Side-chain replacements in a nanobody modelled against bacterial phosphoribosylglycinamide formyltransferase

Target sequence: MSKKIRLAVFVSGGGTNLQTIIDACAANEINAEVAFVLSSRKKAFAIERAKKAGINYAVYSPKKYNSSQEFSEAIMAELQKHNIDLVVLAGFMSILSPDFIKKYANRIMNTHPSLLPSFGGKGCYGIRVHQRVLEYGVKCTGATIMFINENVDTGPIILQEAIPVLNDDSAESLQQRVLKLEHNLYKKAIGLFADNRLKIEGRVVKILPKNEGDCNND

Starting nanobody (the binder), numbered sequentially along the chain: QVQLQESGGGLVQAGGSLRLSCAASEHTSSIIAMGWFRQAPGKEREFVAAIELLFDFTYYADSVKGRFTISRDNAKRTQYLQMSSLKPEDTAVYYCAAATSDVNPGEPEDMRYWGQGTQVTVSS

Folding the sequences together gives this model.
Amino acid sequence: MSKKIRLAVFVSGGGTNLQTIIDACAANEINAEVAFVLSSRKKAFAIERAKKAGINYAVYSPKKYNSSQEFSEAIMAELQKHNIDLVVLAGFMSILSPDFIKKYANRIMNTHPSLLPSFGGKGCYGIRVHQRVLEYGVKCTGATIMFINENVDTGPIILQEAIPVLNDDSAESLQQRVLKLEHNLYKKAIGLFADNRLKIEGRVVKILPKNEGDCNND
Amino acid sequence: QVQLQESGGGLVQAGGSLRLSCAASEHTSSIIAMGWFRQAPGKEREFVAAIELLFDFTYYADSVKGRFTISRDNAKRTQYLQMSSLKPEDTAVYYCAAATSDVNPGEPEDMRYWGQGTQVTVSS
């Protein structure tokens, strides 16, 4: 049995993705543990999820730093204390420096509530993604899990799944259907990383076959 | 358009209990959290309690933790705030609110829908 990888989960808000990951780890659905929760906001609901689960947490407010570089330096120092294998962005609304991204190269994941490259980039977050989907009139949308590079929403894609846009969808109903898809895909992507089943070749992430010698892996 | 209607406010003596209700005008799956805020005269609106509906996760302001309980009845599209051991400091207008995205429902600016408020007065 392989050693559990250690996750740092970064949040700014309610943290339903964090809760999905906590539950999946506790149920042994993925070979990982949430070792640390970092919030960019003091009053984020996600902090209470960490407290109730007995997970180490801290608040790092970007407003208290002179630059994204200083902010990211403080975070890197914190993460070194916790032996982090994978950084998981889960509703994290702050910019990480190029030095941070380089230090954790190929070890930072995020989710986006569209089929990237469609409806990504600056200004496309939260409900605005779904509003833009409906305004354009596309018939399919979905969710994307990707690694992070220095450019917004442009890192190598790990998993992607489409769902139909329904005639009677509102931005809110579509958001809820996509959020459920995001939760499912995110725990799958983290599981694949934990099992060493992701191979990055340039911009392409290949999913390697499961080890046949691990017959009791549920 | 979702509208929220509070009820159950009133006058109560210190140490007493009240139960506030918040009914939604229509059922919508897009609401992911509901909560309560309060505002005393001359003060800013402050967070009281919230329930996140995907995991039934509850959260309370420190000032009310252990005394107030938030709950819901999905069939009636209603949430409740059970208030016990009331203090004069709990006197305020209480507002029901709802959020439609995975933001921080403890922040008033993150709430999508608001009720009109119900007065709670706790006498000593």

All structures and outcomes here are computed, so each variant's standing reflects a prediction of its interface and not an experiment.

Variant 1. N104G, in the binder's CDR3, scores below the parent (the best design so far, here the starting sequence). N104 lies against target G13 and A44 and hydrogen bonds to the backbone of target K43 and F45. Glycine only grazes target G13, G14 and R41. Binder D102 and V103 gain backbone hydrogen bonds to target G14 and G13, while binder F55 loses contact with target T20. The new bonds apparently cannot make up for an amide that grips the target's main chain, and N104 is kept.

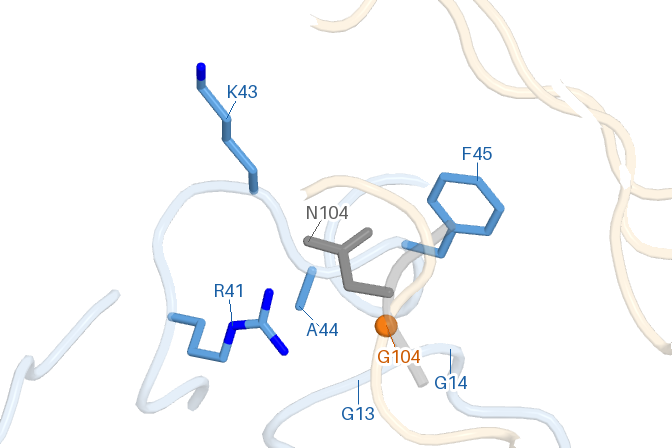
N104G beside target G13, K43, A44 and F45, with the old side chain in gray, the new one in orange and target residues in blue. These views use one predicted model apiece and draw its polar contacts as dashes; the text counts only contacts that most of the models share.

Variant 2. Y59M, in CDR2, scores above the parent and is carried forward. Tyrosine and methionine both rest against target F45 and E48, so the contacts alone do not explain the gain. A flexible, nonpolar side chain may fit the F45 ring more easily than a rigid phenol does.

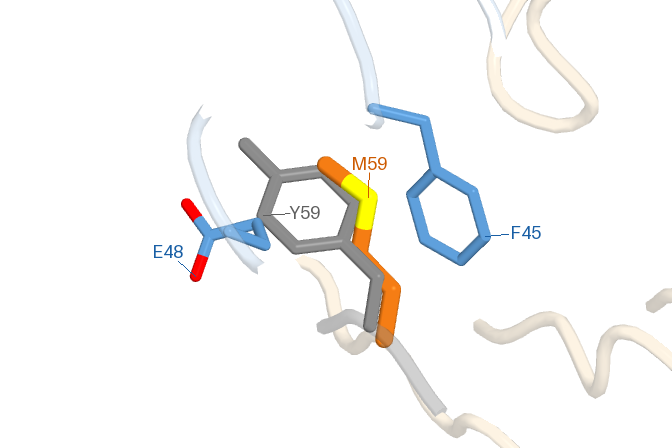
Y59M with target F45 and E48.

Variant 3. With S101R, in CDR3, the design falls below the parent. Serine makes only marginal contact with target Q175, and arginine does no more. The replacement adds bulk and charge without finding a partner, but no lost contact accounts for the drop. S101 stays.

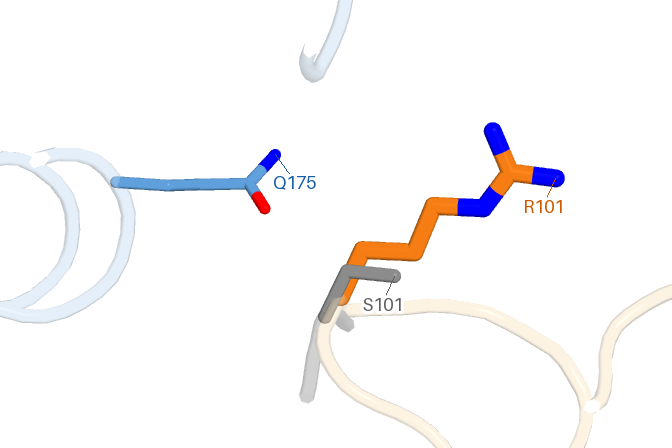
S101R with target Q175.

Variant 4. E52D, in CDR2, scores level with the parent, which is retained. E52 forms a salt bridge with target R49 and lies against target T16 and F45. The shorter aspartate keeps the bridge but gives up the packing. This suggests that the charge pair matters more here than the length of the side chain.

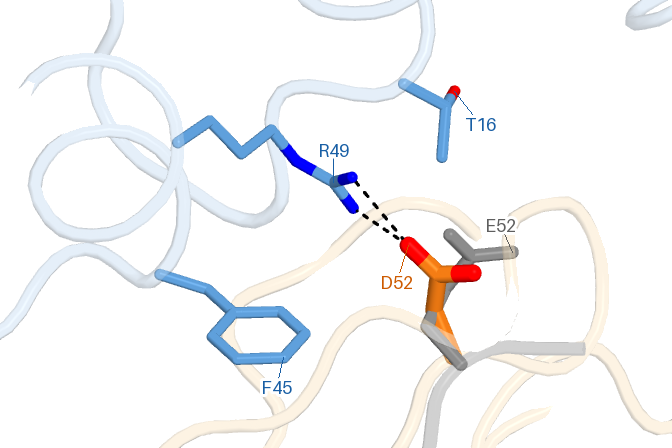
E52D with target T16, F45 and R49.

Variant 5. F55Y, in CDR2, scores far below the parent and is dropped. F55 covers T16, Q19 and T20 on a target helix. Tyrosine stays against Q19 and hydrogen bonds to T20, but no longer packs against either threonine. Threonine offers a methyl group as well as a hydroxyl, and the result suggests that close nonpolar contact is worth more on this patch than an added hydrogen bond.

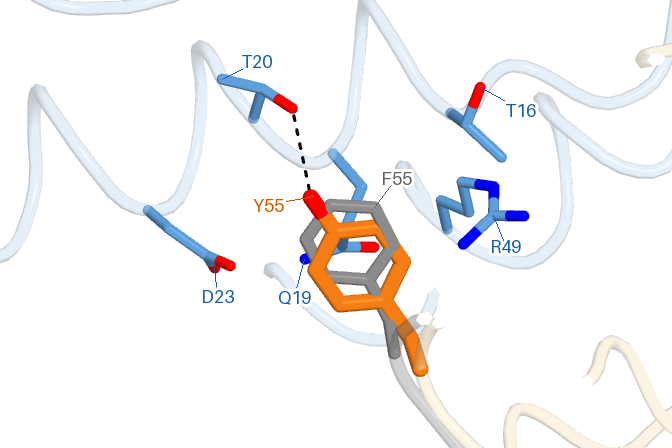
F55Y with target T16, Q19 and T20.

Variant 6. F57I+V103S scores above the parent and takes its place. In CDR2, F57 spans target F45, E48, R49 and K52, whereas isoleucine keeps F45 and K52, leaves E48 and R49, and reaches Q19. In CDR3, V103 only brushes target G14, while S103 forms a backbone-to-backbone hydrogen bond with it. Binder E52 and T100 lose their packing against target T16 and E172, respectively. Serine may help the loop settle against the target's glycine-rich stretch, but the gain cannot be assigned to either replacement alone.

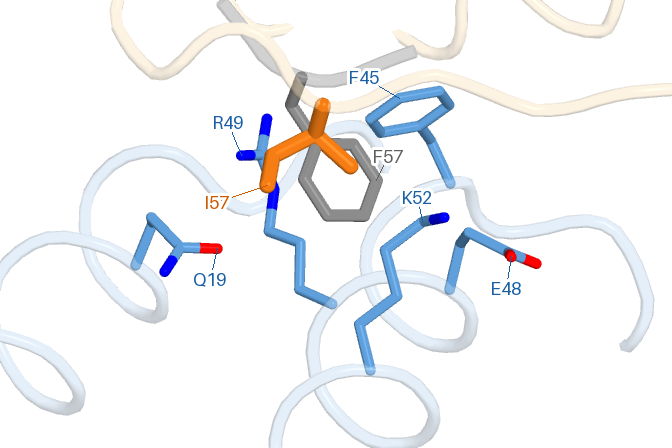
F57I with target Q19, F45, E48, R49 and K52.

Variant 7. N104G, applied to this new parent, scores below it. The hydrogen bonds to the backbone of target K43 and F45 disappear, along with close contact with target G13 and A44. Elsewhere, binder A33 and A50 meet target F45, binder I57 shifts from target Q19 and K52 to R49, and binder T100 loses a backbone hydrogen bond to target Q176. These scattered changes suggest that the asparagine helps to position the binder as a whole. It is again kept.

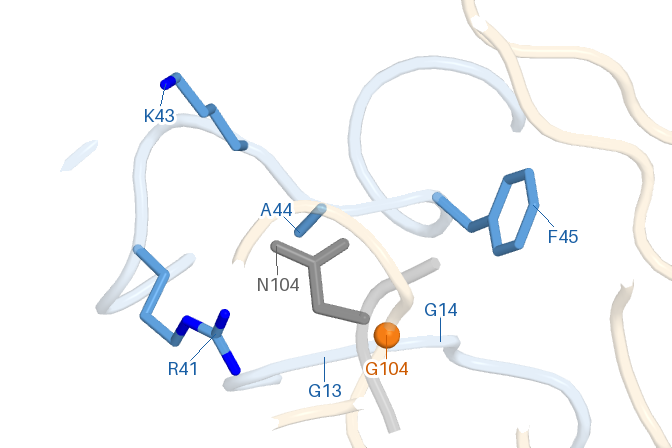
N104G with target G13, G14, K43, A44 and F45.

Variant 8. S30G+I57F+D110N ranks above the parent, and all three replacements are carried forward. The restored F57 again lies across target F45, E48, R49 and K52, giving up Q19. Position 30, in CDR1, only skims target E172, S173 and Q176 as either serine or glycine. In CDR3, the slight contact of D110 with target R41 gives way to no persistent contact for N110.

Several other contacts change as well. A backbone hydrogen bond to target Q176 now comes from binder I31 instead of T100, and T100 regains target E172. Binder E52 trades target F45 for T16, and binder S103 loses its backbone bond to target G14. The broad phenylalanine ring plausibly suits the long side chains of this helix, although its share of the gain is not isolated.

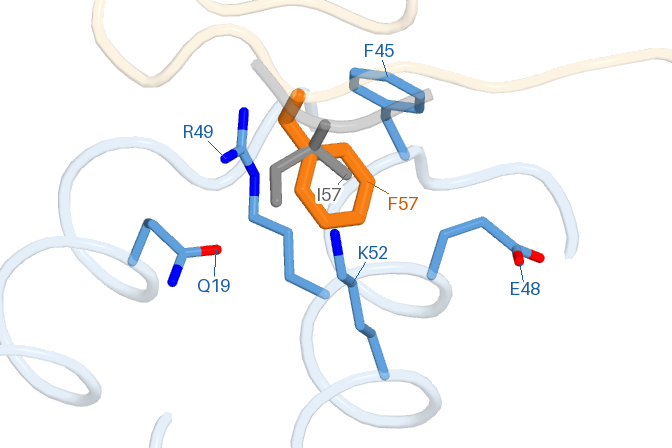
I57F with target Q19, F45, E48, R49 and K52.

Variant 9. In this background, N104G scores far below the parent and is discarded. Here N104 hydrogen bonds to the backbone of target S12 and F45 and sits against target G13 and A44. Glycine leaves only faint contact with G13, G14 and F45. The asparagine appears to link separate stretches of the target chain, which glycine cannot do and which its extra flexibility may further hinder.

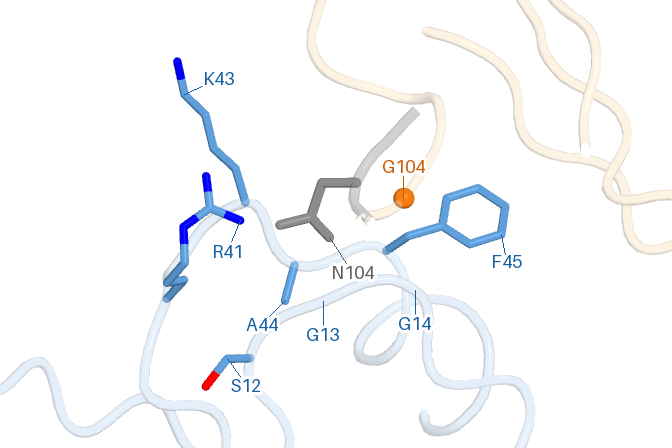
N104G with target S12, G13, A44 and F45.

Variant 10. D102Q, in CDR3, lands far below the parent, and the complex can no longer be modelled with confidence. D102 nestles against target G14 and T16. Its backbone bonds to that of G14, and it also hydrogen bonds to the backbone of G15 and T16 and to the T16 side chain. Backbone NH groups where a glycine-rich loop enters a helix make a good site for an anion. Glutamine is both neutral and longer, and either difference could spoil the fit. D102 is retained.

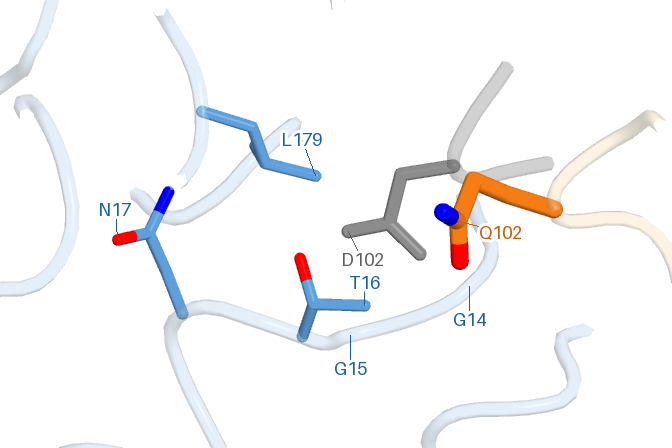
D102Q with target G14, G15 and T16.

Variant 11. F55G+M59T+N104S also scores far below the parent, with no reliable placement of the binder, and none of its replacements is kept. They remove the ring that covers target T16, Q19 and T20, shorten the side chain lying on target F45 and E48, and take away the amide bonded to the backbone of target S12 and F45. Losses at 55 and 104 would agree with the single replacements there, but the individual effects cannot be separated.

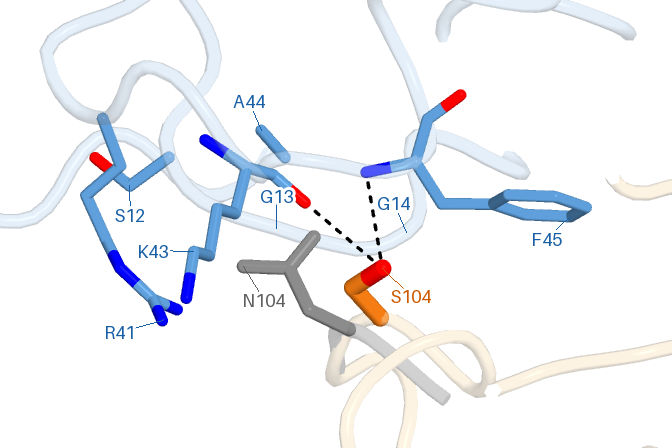
N104S with target S12, G13, A44 and F45.

Variant 12. F55N puts the design far below the parent. The small polar amide scarcely reaches target Q19 and leaves T16 and T20 uncovered, and binder E52 also loses target T16. New contacts, from binder L54 to target K180 and from binder N104 to target K43 and F45, do not compensate. As with tyrosine, lost packing against the threonines is the likely cost, and F55 remains.

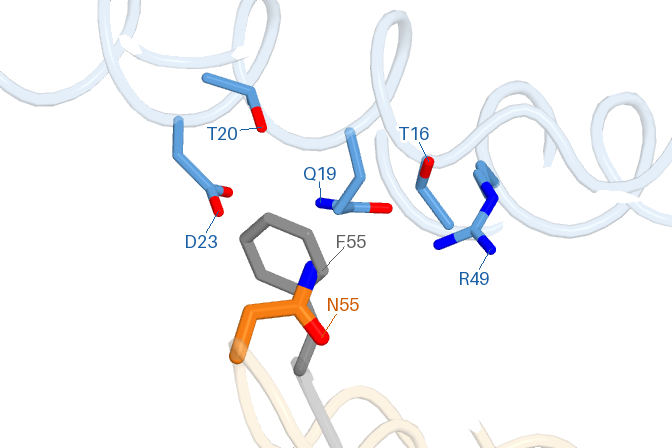
F55N with target T16, Q19 and T20.

Variant 13. T58M, in CDR2, scores about the same as the parent and is not adopted. Both side chains have only a glancing contact with target F45. Although it sits between F57 and M59 in the binder, this position seems to contribute little through its side chain.

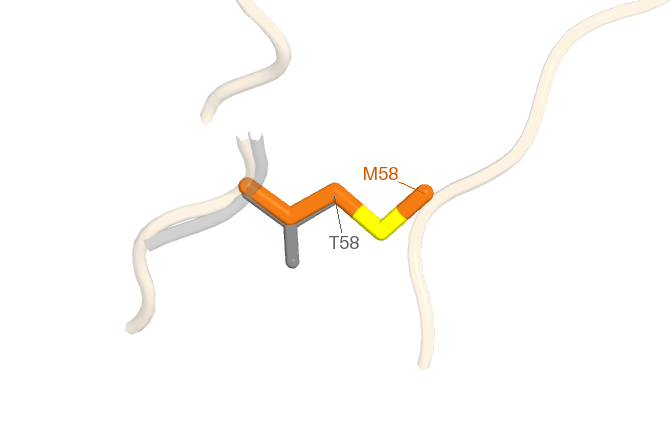
T58M, with no target residue near enough to be drawn.

Variant 14. For P105K, in CDR3, the result is far below the parent. Lysine keeps the proline's contact with target F45 but brings a positive charge close to target R49. Binder F55 gains contact with target H183, and binder E52 loses target T16. Repulsion from R49 is a likely cause, possibly compounded by the loss of proline's restraint on the loop. P105 stays.

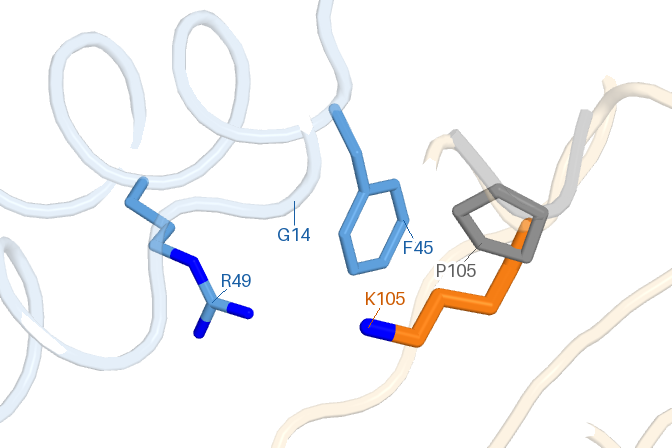
P105K with target G14, F45 and R49.

Variant 15. F57W scores far below the parent and yields no dependable model of the complex. F57 fits among target F45, E48, R49 and K52. Since both phenylalanine and isoleucine are accommodated here, the larger indole may simply exceed the available room, though no modelled contacts are available to confirm this.

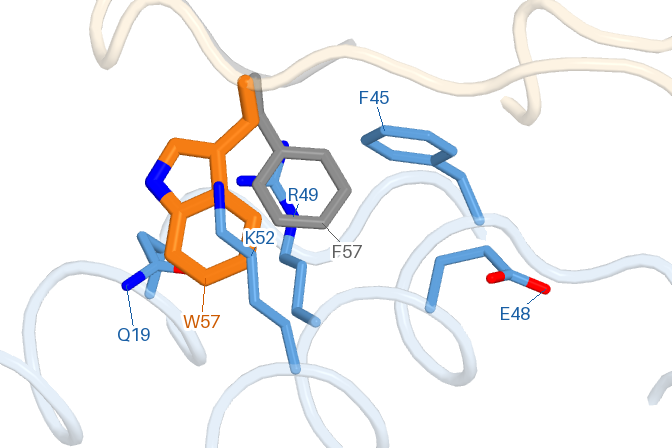
F57W with target F45, E48, R49 and K52.

The best design overall is variant 8, which scores far above the starting nanobody and has a confidently predicted interface. It differs from the start by S30G+Y59M+V103S+D110N.

Final sequence: QVQLQESGGGLVQAGGSLRLSCAASEHTSGIIAMGWFRQAPGKEREFVAAIELLFDFTMYADSVKGRFTISRDNAKRTQYLQMSSLKPEDTAVYYCAAATSDSNPGEPENMRYWGQGTQVTVSS

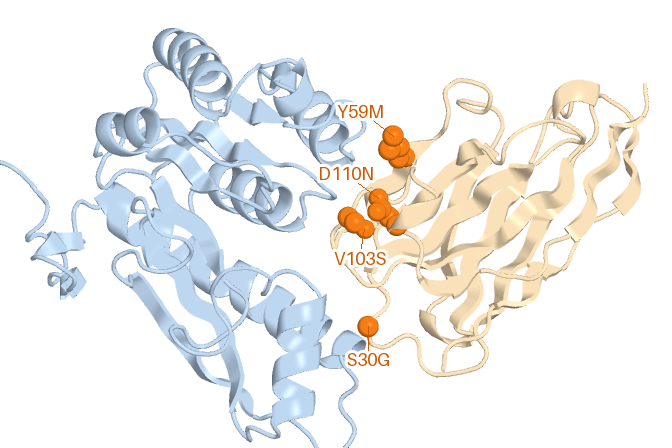
The final complex, with the target in pale blue, the binder in pale orange and side chains that differ from the start as orange spheres.

Against this target, the predictions favor a CDR3 that bonds to exposed backbone through short polar side chains: aspartate at binder 102 for target G14 to T16, and asparagine at binder 104 for target S12 and F45. They favor nonpolar cover for the neighboring helices, with phenylalanine at binder 55 over target T16, Q19 and T20, and with binder F57, M59 and P105 around target F45. Isoleucine at 57 is also compatible. An acid at binder 52, either glutamate or aspartate, suits target R49. The final model also has binder I31 bonded to target Q176, T100 against target E172 and R112 in a salt bridge with E172, though these positions are untested.

The predictions disfavor glutamine at binder 102, glycine at 104, polar groups at 55, tryptophan at 57, arginine at 101 and lysine at 105, where its charge approaches target R49.